User: What surface of the SpoIIAA-like protein from Stigmatella does this 93-residue minibinder cover?

Target: MERQFGQHTIAFEAPDIVRFVFRGDIEPKDQQGMHDFVEELHARHGLLYLLGDLRLGTGLSPETRKRLGHAPTHVPYKAMVFFGASFSMRTLFNMLNRAYVLMSRTTVSTVFVETEQEAREWISQQRALPPSG

Starting binder: SEEERKRELIEEMKEIGDDVLESAEEEMIEEGIENLGEFLALVIAKNAKALGADPDFEDAPSDDIVDAVKDVILDRAIRIWNRVLREMRRARN

Here is the predicted structure of the unmutated complex.
Amino acid sequence: MERQFGQHTIAFEAPDIVRFVFRGDIEPKDQQGMHDFVEELHARHGLLYLLGDLRLGTGLSPETRKRLGHAPTHVPYKAMVFFGASFSMRTLFNMLNRAYVLMSRTTVSTVFVETEQEAREWISQQRALPPSG
Amino acid sequence: SEEERKRELIEEMKEIGDDVLESAEEEMIEEGIENLGEFLALVIAKNAKALGADPDFEDAPSDDIVDAVKDVILDRAIRIWNRVLREMRRARN
């Protein structure tokens, strides 16, 4: 099952992977639709691995940055893995993740790799680990 | 040398960070930002944009170079936020 939000694409891969393809900046209207779709998948399938393709991603709009500053503490993910991020995008998400820790918000394991194959191998390794909870 | 170049990139990232923090402080005051998360997101976005525009970082630095500066920038951002927020609230009273 696949949906498009602006230029971005989200596809579900059974049993528990949601694959994001980012193209350009994330706008608030796209963020809401993307969030709603992921929550639908979470309700049906439980916690998800996010597999994120950042090769064409460029960042966050000013309005989306403001929304992230007020982001909720709950996330529907077991872990997130991204591939193909530019240095600036990797730095952006690494610093966002660190800022969430400093604000005492719940985070989830986030990893950056170079290729989709590396990302999928990482997910396979995580599946081999005992459930945390 | 490789070590000397690494040291130079770290110093350049710190200098870019100083400019970013100054710009973010000005925008915090101008826009009346009071939420810490919103201010940190602003600093982070400005920092990422500045690094992406700098040709010295076209050959993506290693994660240890990024790690060397990210906590310093965020710690300074929090200190700026605390000071400026206090000043803005005092000025309203």
């Amino acid at each position: 099952m696949e949906r498009q939000f602006g230029q971005h694409t989200i596809a579900f891969e059974a049993p528990d992977i949601v694959r994001f393809v980012f193209r350009g900046d994330i706008e608030p209207k796209d963020q809401q639709g993307m969030h709603d779709f992921v929550e639908e998948l979470h309700a049906r399938h439980g916690l998800l691995y996010l597999l994120g393709d950042l090769r064409l991603g460029t960042g966050l709009s000013p309005e989306t940055r403001k929304r992230l500053g007020h982001a909720p503490t709950h996330v529907p993910y077991k872990a997130m893995v991204f591939f193909g991020a530019s240095f600036s995008m990797r730095t952006l998400f690494n610093m966002l993740n660190r800022a969430y820790v400093l604000m005492s918000r719940t985070t989830v394991s986030t990893v950056f790799v170079e290729t989709e194959q590396e990302a999928r191998e990482w997910i396979s390794q995580q599946r081999a680990l005992p459930p945390s909870g | 040398s490789e070590e000397e170049r690494k040291r130079e990139l770290i110093e350049e990232m710190k200098e870019i960070g100083d400019d970013v923090l100054e710009s973010a402080e000005e925008e915090m005051i101008e826009e009346g930002i009071e939420n810490l998360g919103e201010f940190l997101a602003l600093v982070i976005a400005k920092n990422a944009k500045a690094l992406g525009a700098d040709p010295d970082f076209e050959d993506a630095p290693s994660d240890d170079i990024v790690d060397a500066v990210k906590d310093v920038i965020l710690d300074r951002a929090i200190r700026i936020w605390n000071r400026v927020l206090r000043e803005m609230r005092r000025a309203r009273n």

Advisor: It covers a largely helical face, where the target's hydrophobic Phe87, Leu92, Met95 and Leu96 lie among Arg65, Lys66, His70, Arg90 and Arg98. All structures and binding outcomes here are in silico predictions, not measurements. Substitutions are always in the binder, and three-letter names mean target residues unless marked as the binder's.

User: Do glutamate 38 to tyrosine, leucine 42 to threonine, alanine 45 to valine and asparagine 47 to aspartate improve binding? The glutamate rests against Lys66 and the alanine against Arg65; the others make only glancing contact.

Advisor: No, predicted binding is far worse. No reliable bound arrangement emerges, so contacts cannot explain it, and the starting design remains the current lead.

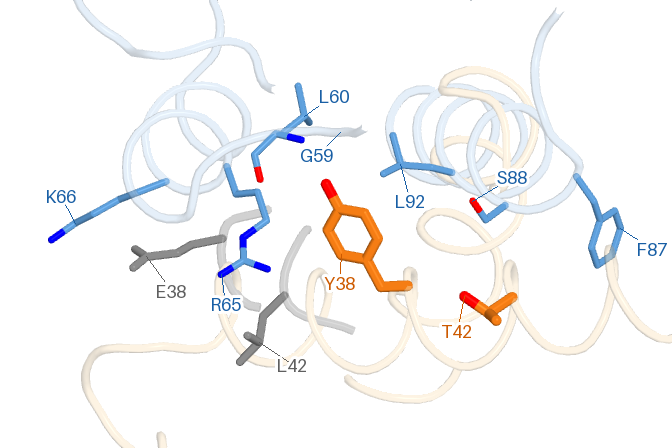
Glutamate 38 to tyrosine and leucine 42 to threonine, overlaid on the earlier pose near Arg65 and Lys66, with old side chains gray, new ones orange and target residues blue. Only one of the repeated predictions is pictured each time, with dashes for its possible hydrogen bonds; some don't hold up in repeat predictions, and the text doesn't count them.

User: Where does a variant with glycine 37 to tryptophan, glutamate 38 to tyrosine, isoleucine 44 to methionine and valine 66 to leucine stand? The originals meet, respectively, Gly69 and Met103 faintly; Lys66; Leu92, Met95 and Leu96; and Phe87.

Advisor: Far behind in predicted binding, again without a dependable pose. Added bulk may crowd the interface. Both variants share tyrosine 38, but neither isolates it.

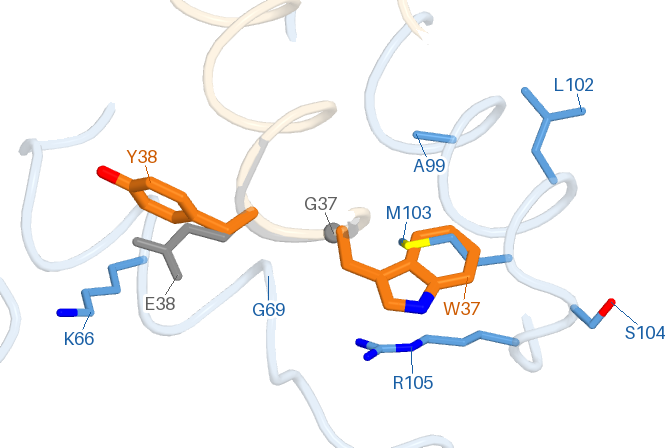
Glycine 37 to tryptophan and glutamate 38 to tyrosine, overlaid on the earlier pose near Lys66, Gly69 and Met103.

User: Might asparagine 47 to phenylalanine with lysine 70 to arginine bind more poorly? Both originals graze Met95, and the asparagine also Thr91.

Advisor: No, it is expected to bind better, and becomes the current lead. The phenylalanine lies against Thr91 and Met95, while the arginine hydrogen-bonds to Asn94 and contacts Met95 and Arg98. Fuller coverage of Met95 plausibly outweighs the like charge near Arg98 and a lost backbone bond to Arg90, though neither substitution earns the credit alone.

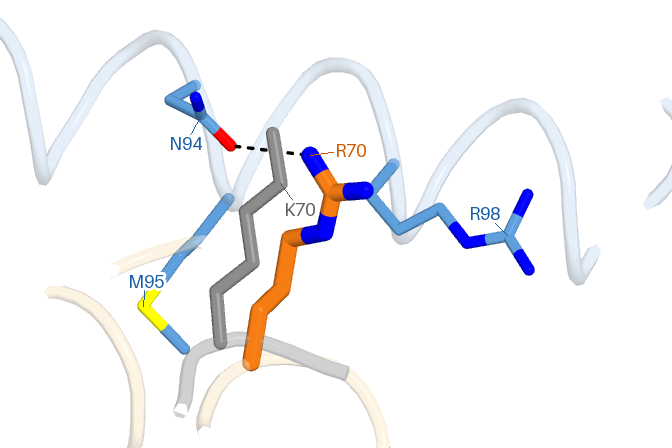
Lysine 70 to arginine, with Asn94, Met95 and Arg98.

User: Do alanine 48 to glycine and phenylalanine 57 to proline help? The alanine touches Leu92 and bonds through its backbone to Ser88; the phenylalanine meets Phe87.

Advisor: No, modelled binding is worse. Neither new residue keeps a steady contact. New hydrogen bonds to Phe87 and Ser88 elsewhere apparently cannot replace the lost nonpolar packing, and glycine may also loosen the helix.

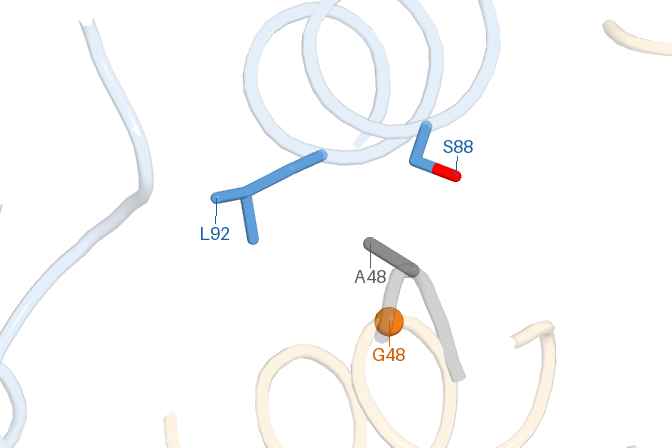
Alanine 48 to glycine, with Ser88 and Leu92.

User: How does isoleucine 44 to valine with phenylalanine 57 to tyrosine compare? The isoleucine sits on Leu92, Met95 and Leu96, the phenylalanine on Phe87.

Advisor: Level with the current lead in the predictions, so it is not kept. Both replacements retain those partners, probably because valine preserves the branched shape and tyrosine the aromatic ring.

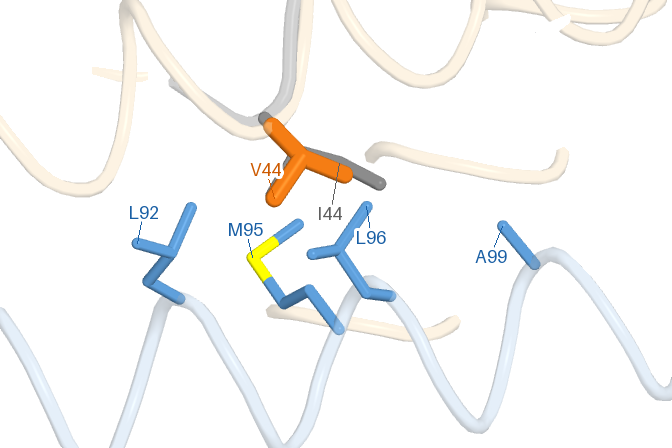
Isoleucine 44 to valine, with Leu92, Met95 and Leu96.

User: From those same contacts, might isoleucine 44 to leucine with phenylalanine 57 to valine weaken binding?

Advisor: Yes, much poorer binding is expected, with no trustworthy pose. Leucine branches farther from the backbone and valine has no ring, so shape may matter beyond hydrophobicity at either position.

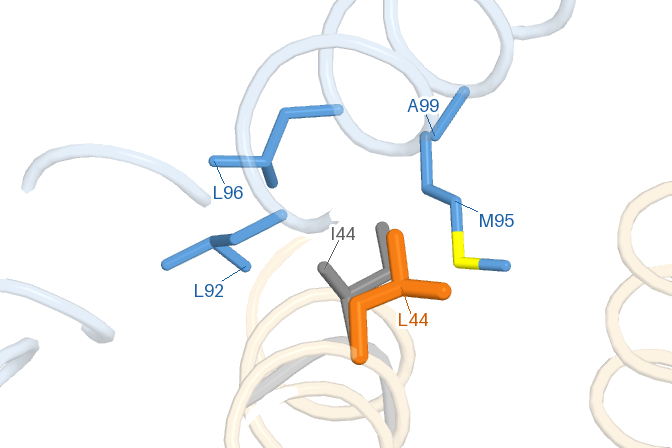
Isoleucine 44 to leucine, with Leu92, Met95 and Leu96.

User: Do glutamate 27 to isoleucine, glutamate 38 to aspartate, alanine 41 to leucine and valine 66 to threonine strengthen binding? In order, the originals brush Arg65, touch Lys66, touch Arg65, and meet Phe87 and Thr91.

Advisor: No, predicted binding stays about the same, and the current lead stands. The leucine extends to Leu68, Gly69 and Leu96, the aspartate hydrogen-bonds to His70, and the threonine to Thr91. Losses may offset this: position 66 leaves Phe87, and the binder's Ile44 leaves Leu96.

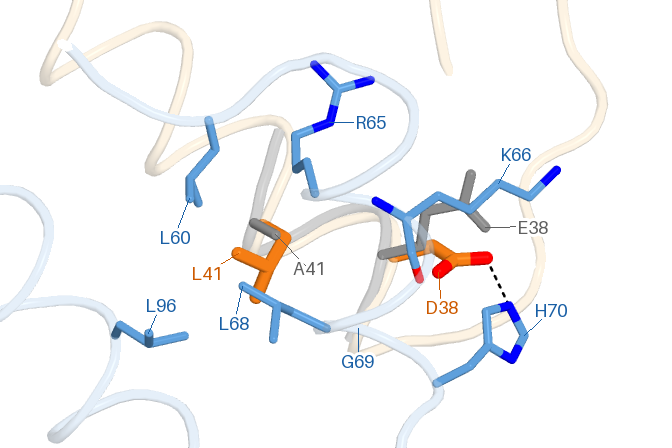
Alanine 41 to leucine and glutamate 38 to aspartate, with Arg65, Leu68, His70 and Leu96.

User: Where do alanine 41 to isoleucine, serine 62 to aspartate, isoleucine 65 to aspartate and tryptophan 81 to tyrosine leave the binder? Only the alanine has a steady partner, Arg65.

Advisor: Ahead in computed binding, so all four enter the current lead. The isoleucine adds Leu68 and Leu96. Aspartate 62 touches Phe87 and takes over the Arg90 salt bridge from the binder's Asp63, while the binder's Arg70 moves its hydrogen bond to Thr91. Positions 65 and 81 stay off the target. Extra hydrophobic burial may help, but leucine 41 reached similar partners in a variant with no net gain.

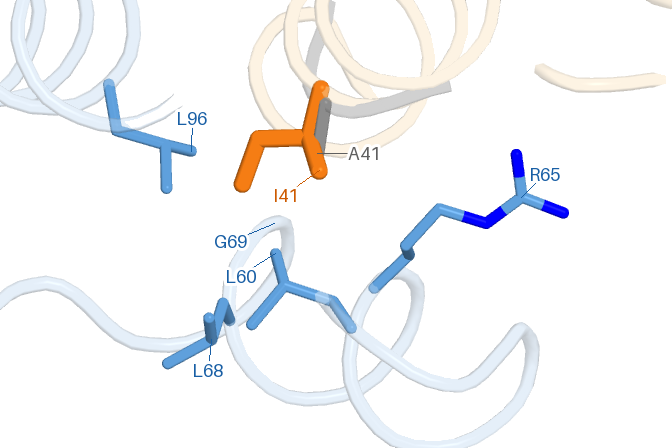
Alanine 41 to isoleucine, with Arg65, Leu68 and Leu96.

User: Might leucine 51 to glutamate with isoleucine 73 to methionine bind less well? The leucine covers Phe87 and Thr91, the isoleucine Met95.

Advisor: No, similar binding is expected, and neither is adopted. The glutamate keeps both partners, adds Ser88 and hydrogen-bonds to Thr91, perhaps balancing the methionine's faint contact with Met95.

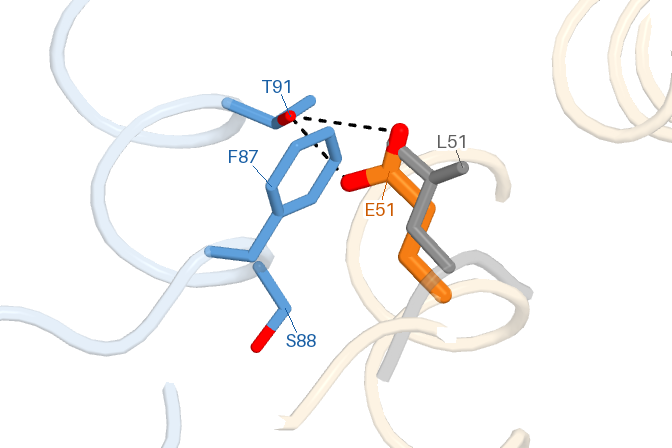
Leucine 51 to glutamate, with Phe87, Ser88 and Thr91.

User: Do alanine 60 to methionine and asparagine 82 to arginine improve binding? The alanine touches Phe87; the asparagine has no steady partner.

Advisor: Yes, predicted binding goes up, making this the current lead. The methionine lies against Phe87 and its backbone hydrogen-bonds to Arg90, although the binder's Asp62 leaves Phe87. A longer, flexible side chain plausibly covers that ring better. The arginine stays off the target, but could contribute indirectly.

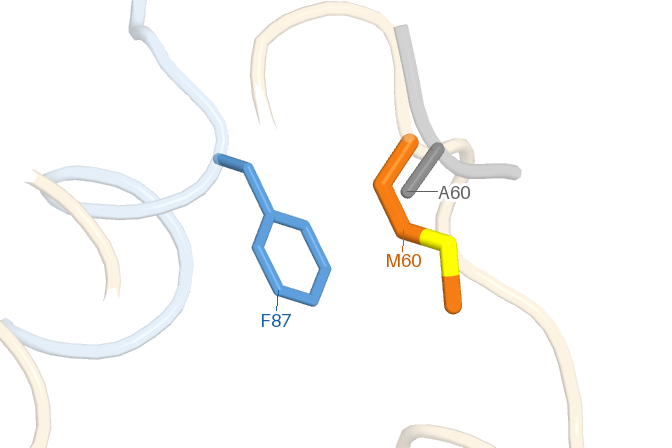
Alanine 60 to methionine, with Phe87.

User: How does arginine 70 to valine with isoleucine 78 to alanine compare? The arginine bonds to Thr91 and lies across Met95; the isoleucine skims Leu102.

Advisor: Behind the current lead in modelled binding. The valine touches only Met95, the alanine nothing steadily, and the binder's Ile73 slips off Met95. Valine probably lacks the reach and polar tip to engage Thr91.

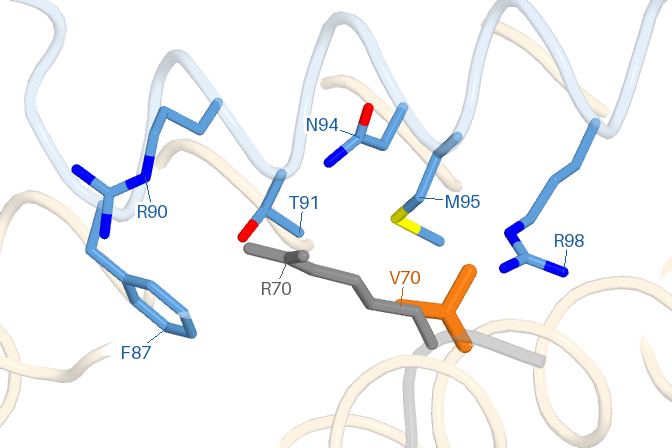
Arginine 70 to valine, with Thr91 and Met95.

User: Might glutamate 38 to glutamine with phenylalanine 57 to tyrosine bind more poorly? The glutamate now touches Lys66 and hydrogen-bonds to His70; the phenylalanine meets Phe87.

Advisor: No, binding should be similar by prediction, leaving the current lead unchanged. The glutamine keeps Lys66 without the His70 bond, suggesting that bond and the charge are dispensable. Tyrosine again holds Phe87.

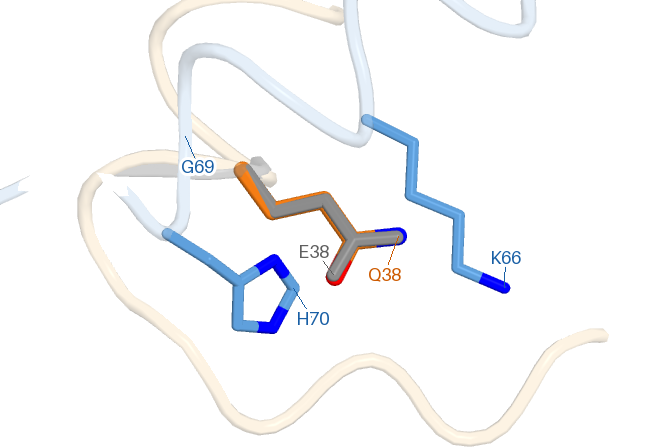
Glutamate 38 to glutamine, with Lys66 and His70.

User: Do alanine 45 to asparagine and leucine 51 to glutamate help? The alanine sits against Arg65, the leucine against Phe87 and Thr91.

Advisor: No, computed binding is worse. The asparagine only brushes Leu60, Arg65 and Leu92, while the glutamate repeats its earlier contacts. Since glutamate 51 was tolerated before, the likelier cause is asparagine, a poorer helix former that puts a polar group beside leucines.

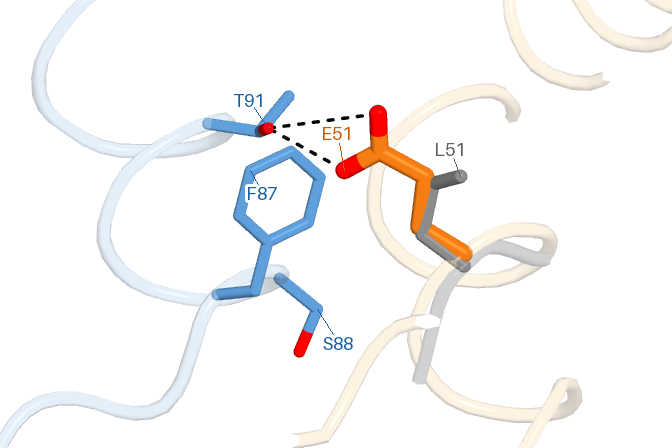
Leucine 51 to glutamate, with Phe87, Ser88 and Thr91.

User: Where does isoleucine 44 to phenylalanine with alanine 45 to tyrosine stand? The isoleucine spans Leu92, Met95 and Leu96; the alanine meets Arg65.

Advisor: Behind in predicted binding. The phenylalanine trades Leu92 for Ala99, the tyrosine gains no partner, and the binder's Leu74 loses Met95. Neighboring rings may be too bulky for the helix to seat closely.

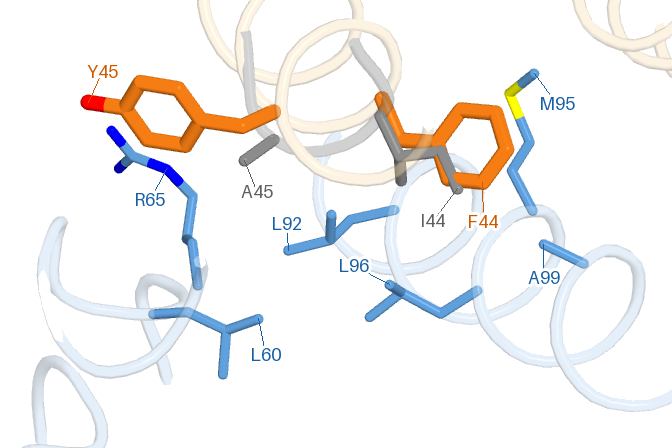
Isoleucine 44 to phenylalanine and alanine 45 to tyrosine, with Arg65, Leu92, Met95 and Ala99.

User: Might asparagine 35 to leucine with aspartate 62 to glutamate weaken binding? The asparagine touches His70, and the aspartate forms a salt bridge with Arg90.

Advisor: Yes, far poorer binding is expected, and no credible complex is found. Both sit in loops, where asparagine and aspartate often support turns, but no contacts are available to confirm that explanation.

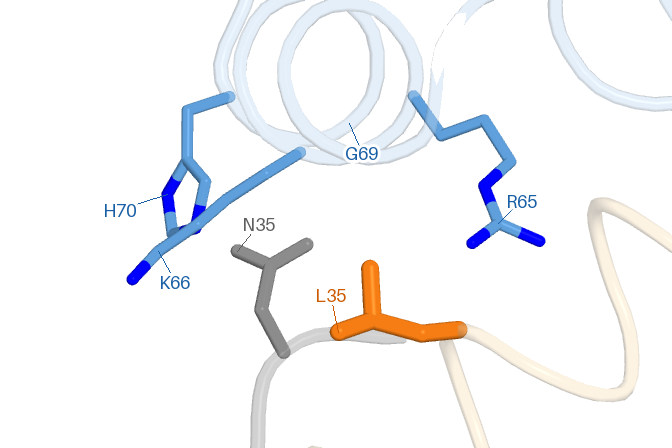
Asparagine 35 to leucine, overlaid on the earlier pose near Lys66 and His70.

User: Do leucine 42 to valine, isoleucine 44 to alanine, alanine 48 to glutamate and arginine 70 to alanine improve binding? The originals meet, respectively, Arg65 faintly; Leu92, Met95 and Leu96; Ser88 and Leu92; and Thr91 and Met95.

Advisor: No, modelled binding is far worse. Both new alanines keep only Met95, and the valine has no steady partner. The glutamate bonds to Ser88 and touches Met89 and Leu92. Stripping the hydrophobic center while bringing a charge beside it is a likely cause.

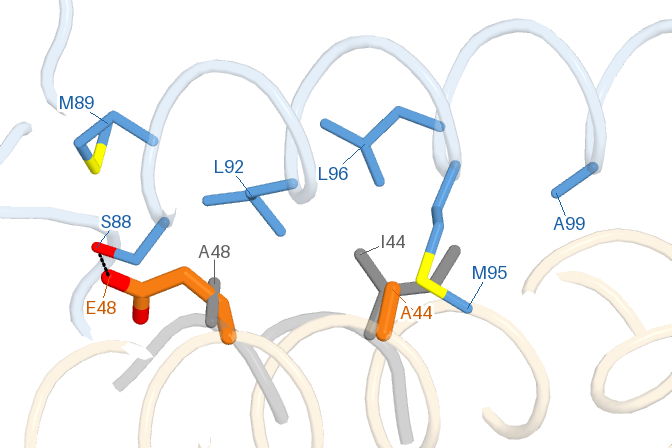
Alanine 48 to glutamate and isoleucine 44 to alanine, with Ser88, Leu92, Met95 and Leu96.

User: How does lysine 49 to glutamate with aspartate 71 to leucine compare? The lysine grazes Ser88, and the aspartate pairs with Arg98.

Advisor: Level in the predictions, so the current lead stays. The glutamate forms a salt bridge with Arg65, while the leucine replaces the Arg98 bridge with simple packing. The changes may cancel, or such peripheral bridges may count for little.

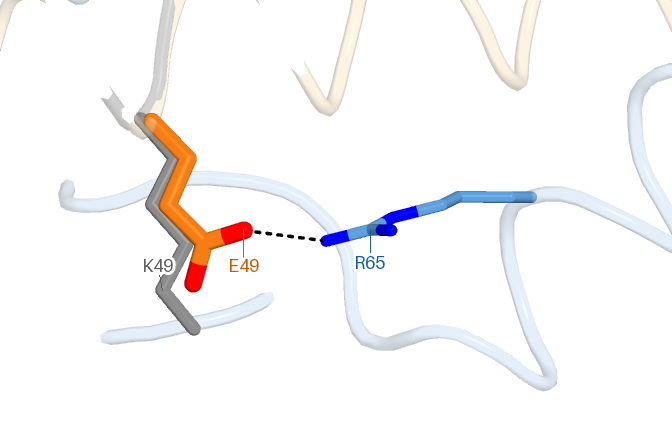
Lysine 49 to glutamate, with Arg65.

User: Might glutamate 38 to aspartate with leucine 51 to methionine bind less well? The glutamate engages Lys66 and His70, the leucine Phe87 and Thr91.

Advisor: Yes, poorer binding is expected. The shorter aspartate keeps the His70 bond but loses Lys66, and the methionine keeps only Phe87. Aspartate 38 appeared in an earlier level variant, so losing Thr91 may matter more, though this is not isolated.

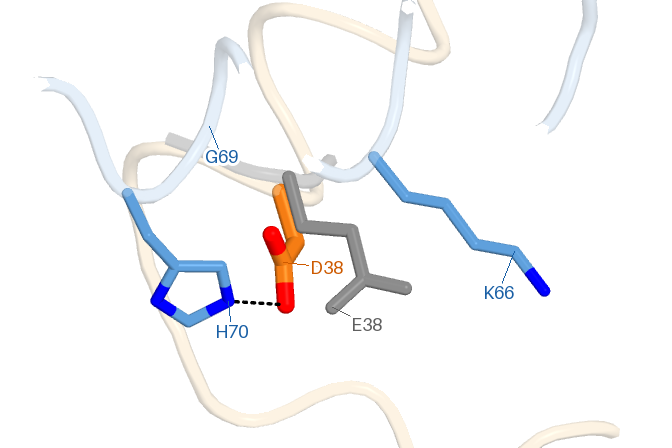
Glutamate 38 to aspartate, with Lys66 and His70.

User: Do arginine 70 to tyrosine and leucine 74 to tyrosine strengthen binding? The arginine engages Thr91 and Met95, the leucine Met95 and Arg98.

Advisor: No, predicted binding drops. Tyrosine 70 keeps the Thr91 hydrogen bond and adds Arg98; tyrosine 74 bonds to the Met95 backbone and adds Leu102. The binder's Asp62 loses some packing against Arg90, but the contacts do not really explain the decline.

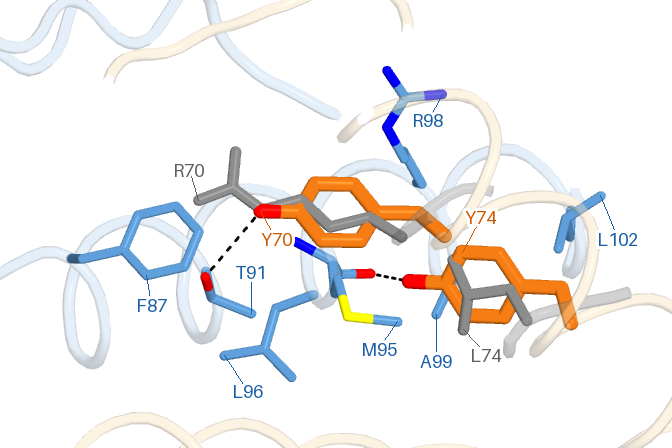
Arginine 70 to tyrosine and leucine 74 to tyrosine, with Thr91, Met95, Arg98 and Leu102.

User: Which design is best overall?

Advisor: The current lead, predicted to bind far better than the start, with a confidently modelled interface. It carries the binder's Ile41, Phe47, Met60, Asp62, Asp65, Arg70, Tyr81 and Arg82.

Final binder: SEEERKRELIEEMKEIGDDVLESAEEEMIEEGIENLGEFLILVIAKFAKALGADPDFEDMPDDDDVDAVRDVILDRAIRIYRRVLREMRRARN

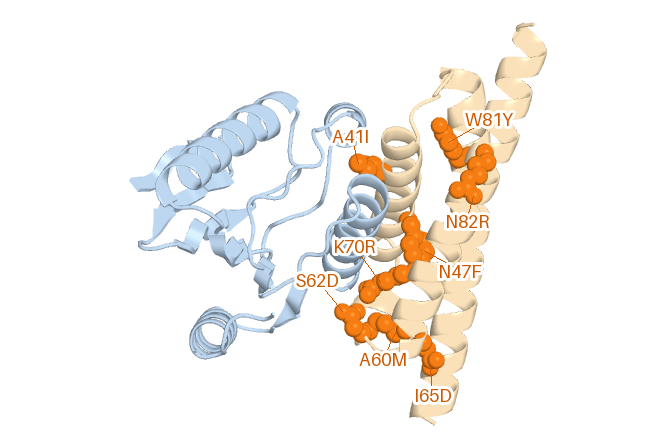
The whole final complex, target pale blue and binder pale orange, with side chains that differ from the start as orange spheres.

User: What does this target want from a binder?

Advisor: The predictions favor closely fitted hydrophobic coverage from the binder: isoleucine at 41 against Leu68 and Leu96, isoleucine or valine at 44 against Leu92, Met95 and Leu96, and phenylalanine at 47 over Thr91 and Met95. Around Phe87, they favor an aromatic ring at 57, methionine at 60, and a residue at 51 that also reaches Thr91. The preferred polar partners are aspartate 62 for Arg90 and arginine 70 for Thr91, while the charges at 38, 49 and 71 seem negotiable.

They disfavor variants that replace the small alanines at 45 and 48, shrink 44 to alanine, shorten 70, remove the ring at 57, alter the loop residues 35 and 62 together, or add rings at 37, 38, 44, 70 or 74. Every substitution came with others, so these preferences remain inferences.